# A nanobody against rice phosphopantothenate–cysteine ligase 2

The target is phosphopantothenate–cysteine ligase 2 from Oryza sativa subsp. japonica.

Target sequence: MAADPTTGGGEAESFFRAAPPLRDQDRVAGDLADFVARHSGSGGGGRLAGVVCVTSGGTTVPLEQRCVRYIDNFSSGQRGAASTEYFLKAGYAVIFIYRRGSKQPYCRFLPEDSFLDLFELGEESDIQVPESHAAVVKTAIRNYRKAIDEGLLLKLPFTTIFEYLQLLQMVGTAMNCLGRQGMFYLAAAVSDFYVPWESMAKHKIESASGPLNMQLNQVPKMLFILRKQWAPSAFCVSFKLETDPDILLQKAEAALRKYGMNVVVANELANYKDVVVMVTSNGRTTVRRPSKEDDVEEQLIDLLVEMHSEHIMQLNQDVHKLT

Starting nanobody, numbered sequentially along the chain: EVQLVESGGGVVQPGGSLRLSCAASGFTFSTYGLYWYRQAAGIERELIASIYRGGSTNYVDSVKGRFTISRDNSENTMYLQMNSLRAEDTGLYYCATPYWLSGKYEDYWGQGTLVTVSS

A model of the two together, with the target as the first chain:
């Protein structure tokens, strides 16, 4: 085993060795390898702006091996779903790692709890979409079909922290061959703590009166491993969300340095749909949506695409300087 | 253990045809894409044809229309039908697959089969 120059390598190996197996691992690995191969190494791929891995939604921490009880690190998935749409519009291929049941690309405007409101029975019991929804539904279908049929969108679902990190490892190592053309957009709400799989049997036993005490382990620092080992040349974007604006930018700047991120997107919980601050080594850039009818993600993705393009060209400039 | 074994290479005249085979074992064949590479003398290996797990294919321009990649999941075998062969098609032909094992994607290669196109 190569020595980990940081504190995270051995803990990560232990985490994966002890994790439950990823369901459908071979199918996922095959789909992923095909996706990366399709979008790498060709002159035709030169029209593709890049390949991005978007993570979305929130992880769960199971409390028992055969139980539905869990600690939920909630996120609706709005940020990741919207961003995926804008990356696709910008000419990226997208690997979308998402929490099952979270918001999906092109479906953000559709009713969650009133899905049947999208449909009515017409003449002779034909199923149709009311005029009030027809334009939105047509656009969603067209965009979704284009993304899927052209092989530009790969969707990888998770629920647990184990599944999330197993998928991230798989995607991170698969995307390494893309070098600087790969991007990570890590918008998922990832648990900081978990119950080790073996320890869960101990927690099932007690239904006694009195408080339940549980010991949680820290999740290994996978951002650091992704950045240093799995895909070191990729353009990496992470998110920082705080309720206290006085410390938000300090924490974002600290995360930028600690993990070697290219961009940390700073959000305040109270207004995260309206404004974000992009923190880079060159300073801060505030991004605001023009109105409540707009997505802050539109301008955010435009700026990230521009920064990623410069990141890709940096290698080419360095090669020309040395020659 | 993952094994890929190519066969079907040989000497052929320009305009002729050959069919290469790649027999695979040691993994779930149907779940992975498979690839043909070509290596001419003094040149790095070149990806020339891909067949994905869903059956769709991709080719480089220099072989498009002349070469056909296919797979038979029941026989764990991938094929490359090469028609209208040219002198520049001469080289070693390898099959390959990236395979996920023990936390890593590894590229697995066959030993290669030689195709010589000469008059």
């Amino acid at each position: 085993m190569a020595a980990d120059p940081t504190t995270g390598g051995g803990e990560a190996e232990s985490f994966f060795r002890a994790a439950p197996p990823l369901r459908d691992q071979d199918r996922v690995a095959g789909d992923l390898a095909d996706f990366v191969a399709r979008h790498s190494g060709s002159g035709g791929g030169g029209r593709l702006a890049g390949v991005v891995c978007v993570t979305s939604g929130g992880t769960t921490v199971p409390l028992e091996q055969r139980c539905v009880r869990y600690i939920d690190n909630f996120s609706s998935g709005q940020r990741g779903a919207a961003s995926t749409e804008y990356f696709l519009k910008a000419g990226y291929a997208v690997i979308f790692i998402y929490r099952r049941g979270s918001k999906q690309p092109y479906c953000r405007f559709l009713p969650e709890d009133s899905f049947l409101d999208l449909f009515e029975l017409g003449e002779e019991s034909d199923i149709q979409v009311p005029e009030s929804h027809a334009a939105v539904v047509k656009t969603a279908i067209r965009n979704y079909r284009k993304a899927i049929d052209e092989g530009l969108l790969l969707k990888l679902p998770f629920t647990t922290i184990f599944e999330y990190l197993q998928l991230l490892q798989m995607v991170g190592t698969a995307m390494n061959c893309l070098g600087r053309q790969g991007m990570f957009y890590l918008a998922a709400a990832v648990s900081d703590f978990y119950v080790p799989w073996e320890s869960m049997a101990k927690h099932k036993i007690e239904s006694a009166s009195g408080p339940l005490n549980m010991q949680l382990n820290q999740v290994p620092k996978m951002l650091f491993i992704l950045r240093k080992q799995w895909a070191p040349s990729a353009f990496c974007v992470s998110f920082k969300l705080e309720t206290d604006p006085d410390i938000l930018l300090q924490k974002a700047e600290a995360a930028l340095r600690k993990y070697g991120m290219n961009v940390v997107v700073a959000n305040e919980l109270a207004n995260y749909k309206d404004v974000v601050v992009m923190v880079t080594s060159n300073g801060r850039t505030t991004v605001r949506r023009p109105s409540k009818e707009d997505d802050v993600e539109e301008q955010l993705i435009d700026l990230l695409v521009e920064m990623h393009s410069e990141h890709i060209m940096q290698l080419n400039q360095d090669v020309h300087k040395l020659t | 253990e993952v094994q890929l074994v190519e066969s079907g290479g040989g000497v052929v005249q320009p305009g002729g045809s050959l069919r290469l085979s790649c027999a695979a074992s040691g993994f779930t064949f149907s779940t992975y894409g498979l690839y043909w590479y070509r290596q001419a003398a003094g040149i790095e290996r070149e990806l020339i044809a891909s067949i994905y797990r869903g059956g769709s294919t991709n080719y480089v321009d220099s072989v498009k229309g002349r070469f056909t990649i296919s797979r038979d999941n029941s026989e764990n075998t991938m094929y490359l039908q090469m028609n209208s062969l040219r002198a520049e098609d001469t080289g070693l032909y390898y099959c390959a697959t990236p395979y996920w094992l023990s936390g890593k994607y590894e590229d697995y290669w066959g030993q290669g089969t030689l195709v010589t196109v000469s008059s």

All structures here are predicted, and every statement about binding is inferred from them without any measurement.

## The binding loops and the target helices

What happens when the binder takes G to A at position 33 and Y to F at position 105? In CDR1, G33 hydrogen-bonds through its backbone to target D34. In CDR3, Y105 bonds to the backbone of target A29 and rests against A29, L32, A33, M170 and A174.

Predicted affinity falls sharply, and the binder has no reliable placement. F lacks the hydroxyl of Y, which may matter, but neither mutation is tested alone.

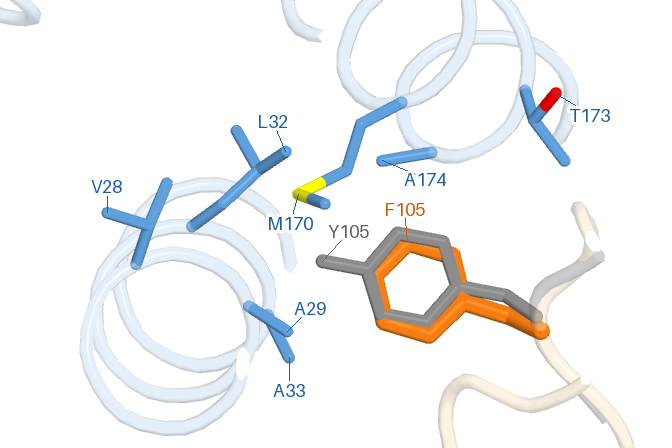
Y to F at position 105 near target A29, L32 and M170, with the old side chain gray, the new one orange and target residues blue. The close-ups each come from a single predicted structure, whose polar contacts are dashed; the discussion ignores those that don't recur across predictions.

How does CDR2 respond to Y to R at position 52 and R to N at position 53? Binder Y52 lies against target D34 and R38. Binder R53 touches target R27 and G30, forms a salt bridge with D31 and makes a backbone hydrogen bond to D34.

This variant comes out far behind the starting design in the prediction, with an uncertain position on the target. Giving up an aromatic contact and a salt bridge together is a plausible cause.

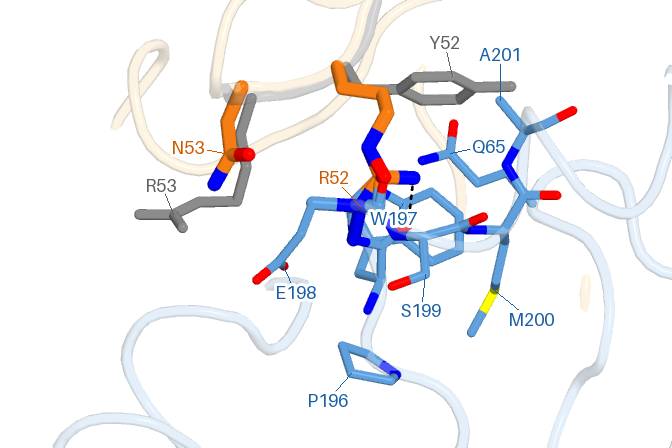
Y to R at position 52 and R to N at position 53, with the old binder overlaid on the new pose near target Q65, W197 and E198.

What about T to N at position 31 with G to A at position 33? Binder T31 only grazes target D26 and G30, while binder G33 has its backbone bond to target D34.

Predicted affinity drops steeply. No dependable complex emerges, so contacts cannot explain the loss.

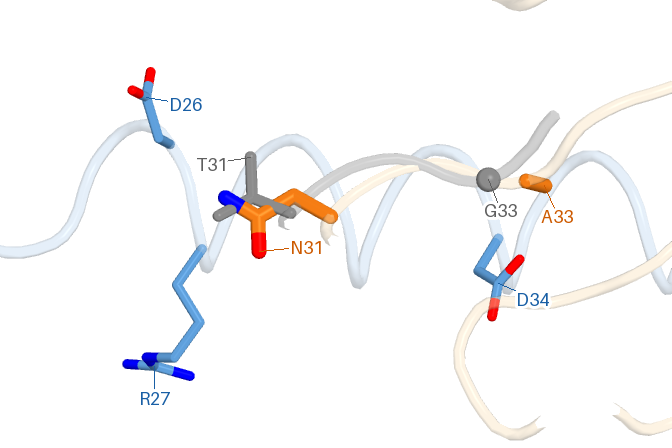
T to N at position 31 and G to A at position 33, beside target D26, R27 and D34.

What do T to R at position 31 and G to V at position 33 do? The old contacts are the same: a light touch on target D26 and G30, and the backbone bond to D34.

Predicted affinity rises greatly, making this the best design so far. Binder R31 forms a salt bridge with target D31 and lies against G30 and R27, despite sharing the latter's charge. Binder V33 sits on target D34 and A37. Binder T28 and Y32 gain hydrogen bonds to target D26, while binder Y35 loses its contacts and R53 leaves target G30. The new charge pair and packing probably outweigh these losses, though each mutation's share is unknown.

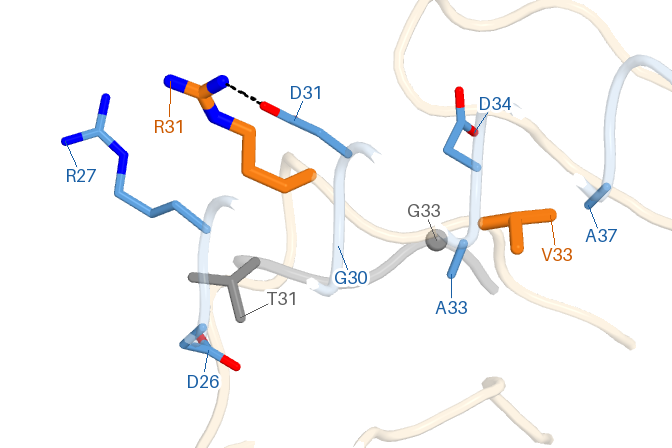
T to R at position 31 and G to V at position 33, with target R27, D31, D34 and A37.

## Around target D31, D34 and R38

What follows from R to T at position 31, V to A at position 33 and S to D at position 56? Binder R31 pairs with target D31, V33 covers target D34 and A37, and S56 hydrogen-bonds to target R38.

The prediction puts this variant far behind the best design so far. It cannot be placed with confidence, perhaps because T cannot form the salt bridge and A offers less packing surface than V.

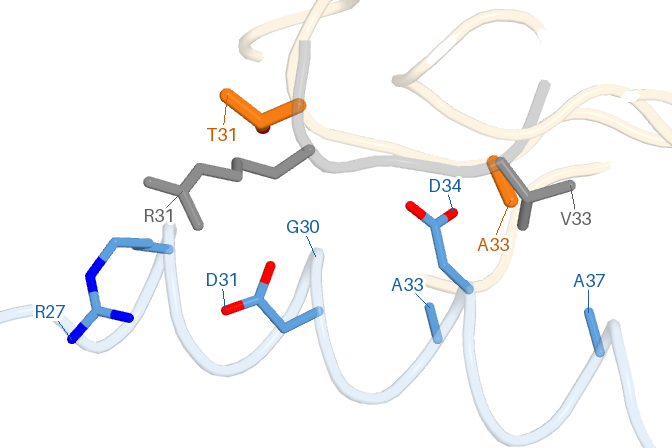
R to T at position 31 and V to A at position 33, near target D31, D34 and A37.

What if R to T at position 31 and V to A at position 33 come with D to Q at position 107? The first two sites contact the target helix from R27 to A37, whereas binder D107 has no consistent partner.

Predicted affinity again falls a long way, with no trustworthy pose. The shared CDR1 mutations are the likelier cause.

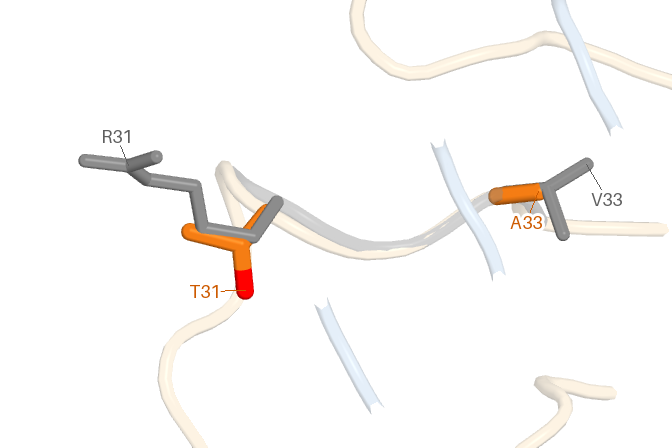
R to T at position 31 and V to A at position 33, with the old binder overlaid on the new pose and no target residue within drawing range.

How does D to Y at position 107 fare alongside R to T at position 31 and V to A at position 33? Binder D107 makes no lasting contact, while R31 and V33 engage target residues including D31 and A37.

This variant also lands far behind in the prediction, its placement unresolved. Three different companion mutations give the same result, which points to the R31 and V33 pair without separating the two.

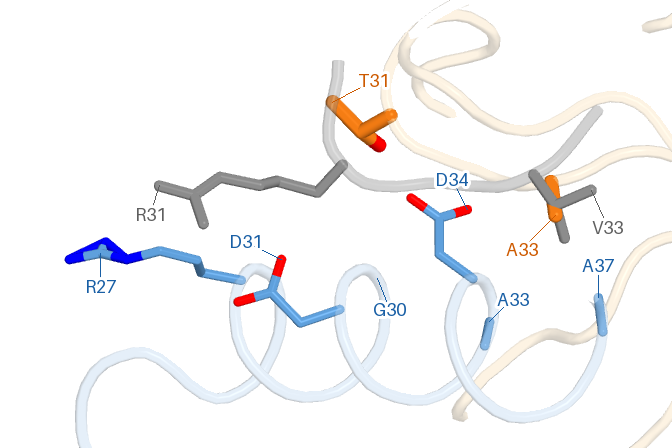
V to A at position 33 and R to T at position 31, with target R27, D31, D34 and A37.

What comes of S to D at position 30, G to D at position 54 and N to K at position 58? Binder S30 and N58 have no regular contact with the target, and G54 just brushes target R38.

The variant comes out ahead in the prediction, and all three mutations are carried forward. Binder D54 forms a salt bridge with target R38, K58 lightly touches target S40, and binder D30 remains without a partner. The salt bridge is the likeliest reason, although it is not isolated.

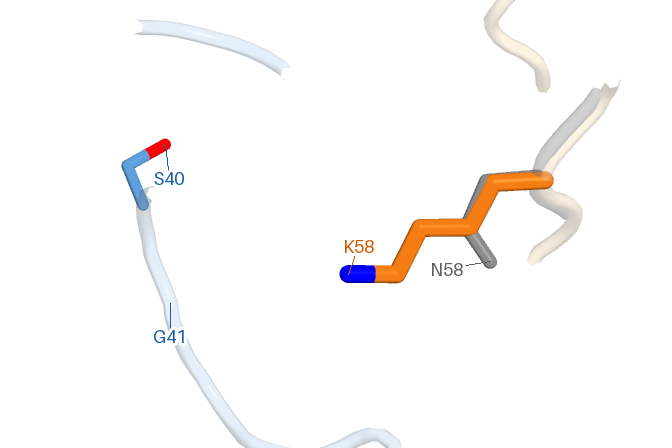
N to K at position 58, beside target S40 and G41.

## The aromatic contacts and their neighbours

What is the effect of Y to W at position 32, Y to Q at position 52 and G to D at position 103? Binder Y32 hydrogen-bonds to target D26 and lies over A29 and G30. Binder Y52 covers target D34, A37 and R38, and G103 skims target Q169 and T173.

A large fall in predicted affinity follows, and the modelled complex is unreliable. Disrupted bonds to target D26, the missing ring at position 52 or the new charge could each contribute.

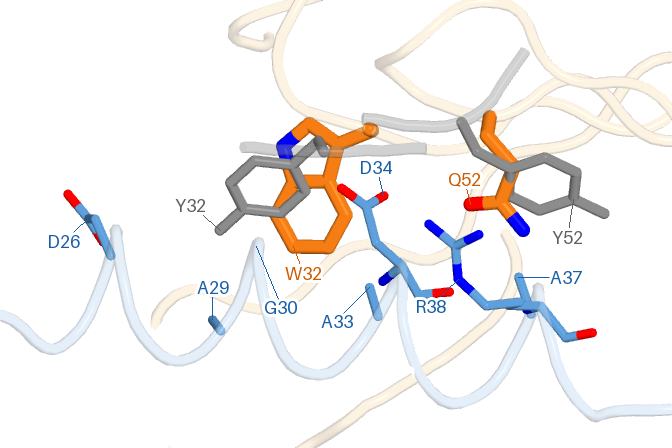
Y to W at position 32 and Y to Q at position 52, with target D26, G30, D34 and R38.

How do Y to F at position 52 and Y to W at position 105 compare with the two tyrosines? Binder Y52 rests on target D34, A37 and R38. Binder Y105 bonds to the backbone of target A29 and occupies the patch around L32 and M170.

Predicted affinity is about unchanged, and the variant is not kept. F52 retains the same contacts, suggesting that the hydroxyl there is dispensable. W105 keeps the patch and trades the bond to target A29 for bonds to T173 and the M170 backbone. Binder K58 reaches target G44, but T28, R31 and W100 of the binder each lose some packing, so gains and losses may cancel.

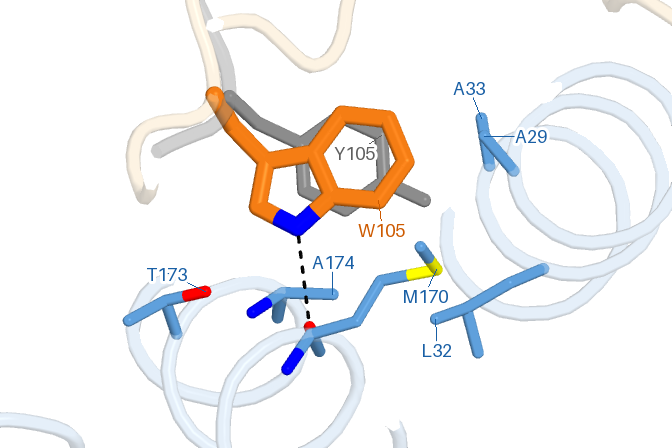
Y to W at position 105, among target A29, L32, M170, T173 and A174.

Where do D to E at position 54, K to N at position 58 and L to T at position 101 lead? Binder D54 pairs with target R38, K58 grazes target S40, and L101 has no stable contact.

Predicted affinity falls. None of the new residues holds a steady contact, and binder T28 loses its packing against target R27. E keeps the negative charge, so its extra length may fit the salt bridge poorly, though the other mutations could contribute.

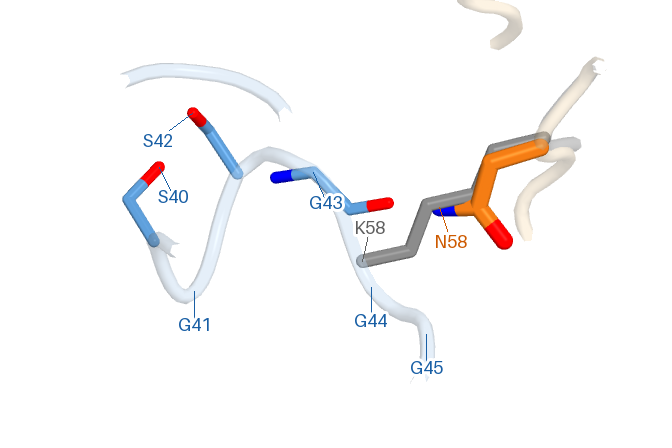
K to N at position 58, beside target S40 through G45.

What happens when S to E at position 102 accompanies Y to W at position 105? Binder S102 has no regular partner, while Y105 bonds to target A29 and spans the patch around L32 and M170.

This variant edges slightly ahead in the prediction and becomes the best design so far. W105 again hydrogen-bonds to target T173 and the M170 backbone, E102 finds no steady contact, and binder T28 and W100 lose some packing. The larger ring may suit this mostly nonpolar patch, but the earlier W105 variant only drew level, so W cannot take sole credit.

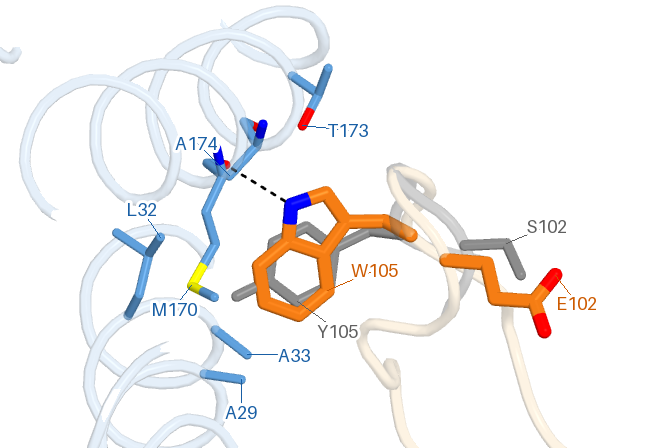
Y to W at position 105 and S to E at position 102, with target L32, M170, T173 and A174.

## Along the target helix from D26 to R38

What does P to T at position 98 do on its own? Binder P98 sits against target A33.

The variant comes out behind in the prediction. T98 only brushes target A33, H320 and L322, and new contacts from binder Y35 and Y37 to target L322 do not compensate. Proline probably packs better here and may also hold CDR3 in shape.

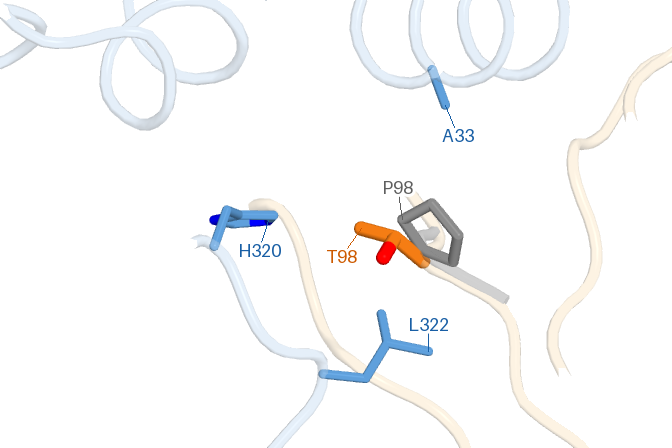
P to T at position 98, near target A33, H320 and L322.

What about T to E at position 28, Y to H at position 32 and Y to E at position 52? Binder T28 and Y32 both hydrogen-bond to target D26, and Y52 lies across target D34, A37 and R38.

Predicted affinity declines. Binder E28 merely grazes target R27, and H32 keeps only target G30. Binder E52 gains a salt bridge and a hydrogen bond with target R38 but leaves D34 and A37, while binder S56 loses its bond to R38. Binder R53 pairs with target D34 yet approaches the like-charged R38. The lost D26 bonds and aromatic packing probably outweigh the new charge pairs.

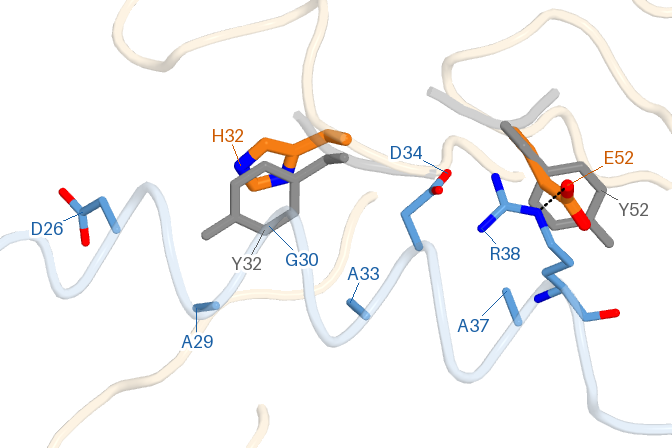
Y to H at position 32 and Y to E at position 52, with target D26, G30, D34 and R38.

## The whole interface

The best design overall comes out far ahead of the start in the prediction, with a confidently modelled interface. Its new residues are D30, R31, V33, D54, K58, E102 and W105.

Its sequence: EVQLVESGGGVVQPGGSLRLSCAASGFTFDRYVLYWYRQAAGIERELIASIYRDGSTKYVDSVKGRFTISRDNSENTMYLQMNSLRAEDTGLYYCATPYWLEGKWEDYWGQGTLVTVSS

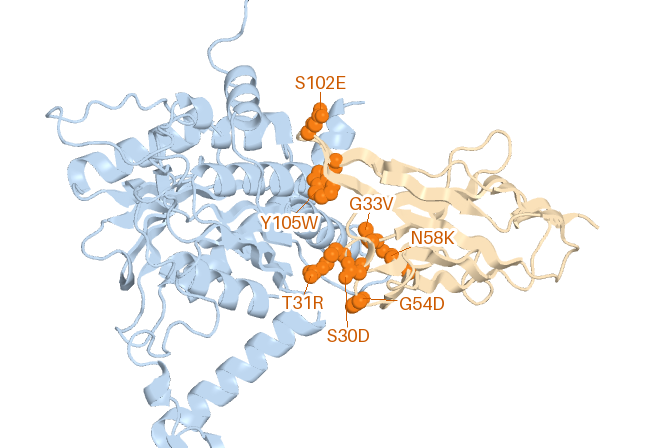
The whole final complex, with the target pale blue, the binder pale orange and side chains that differ from the start as orange spheres.

The predictions favor a binder that matches the charges along the target helix from D26 to R38 and covers its small nonpolar residues. The largest predicted gain comes with a pair: a long, positive R31 facing target D31 and a branched, nonpolar V33 against target D34 and A37. Binder T28 and Y32 supply hydrogen bonds to target D26, and P98 packs against target A33.

In CDR2, the favored pattern is an aromatic ring at position 52, a positive R53 near target D31, and a short acidic D54 with a small polar S56 at target R38. In CDR3, W100 and either Y or W at position 105 cover the surface around target M170.

The predictions disfavor replacing R31 and V33 together, exchanging P98 for T, and combinations that give up the ring at position 52, the bonds to target D26 or the salt bridge from D54. Every variant with A at binder position 33 also falls far behind, although that mutation is never tested alone.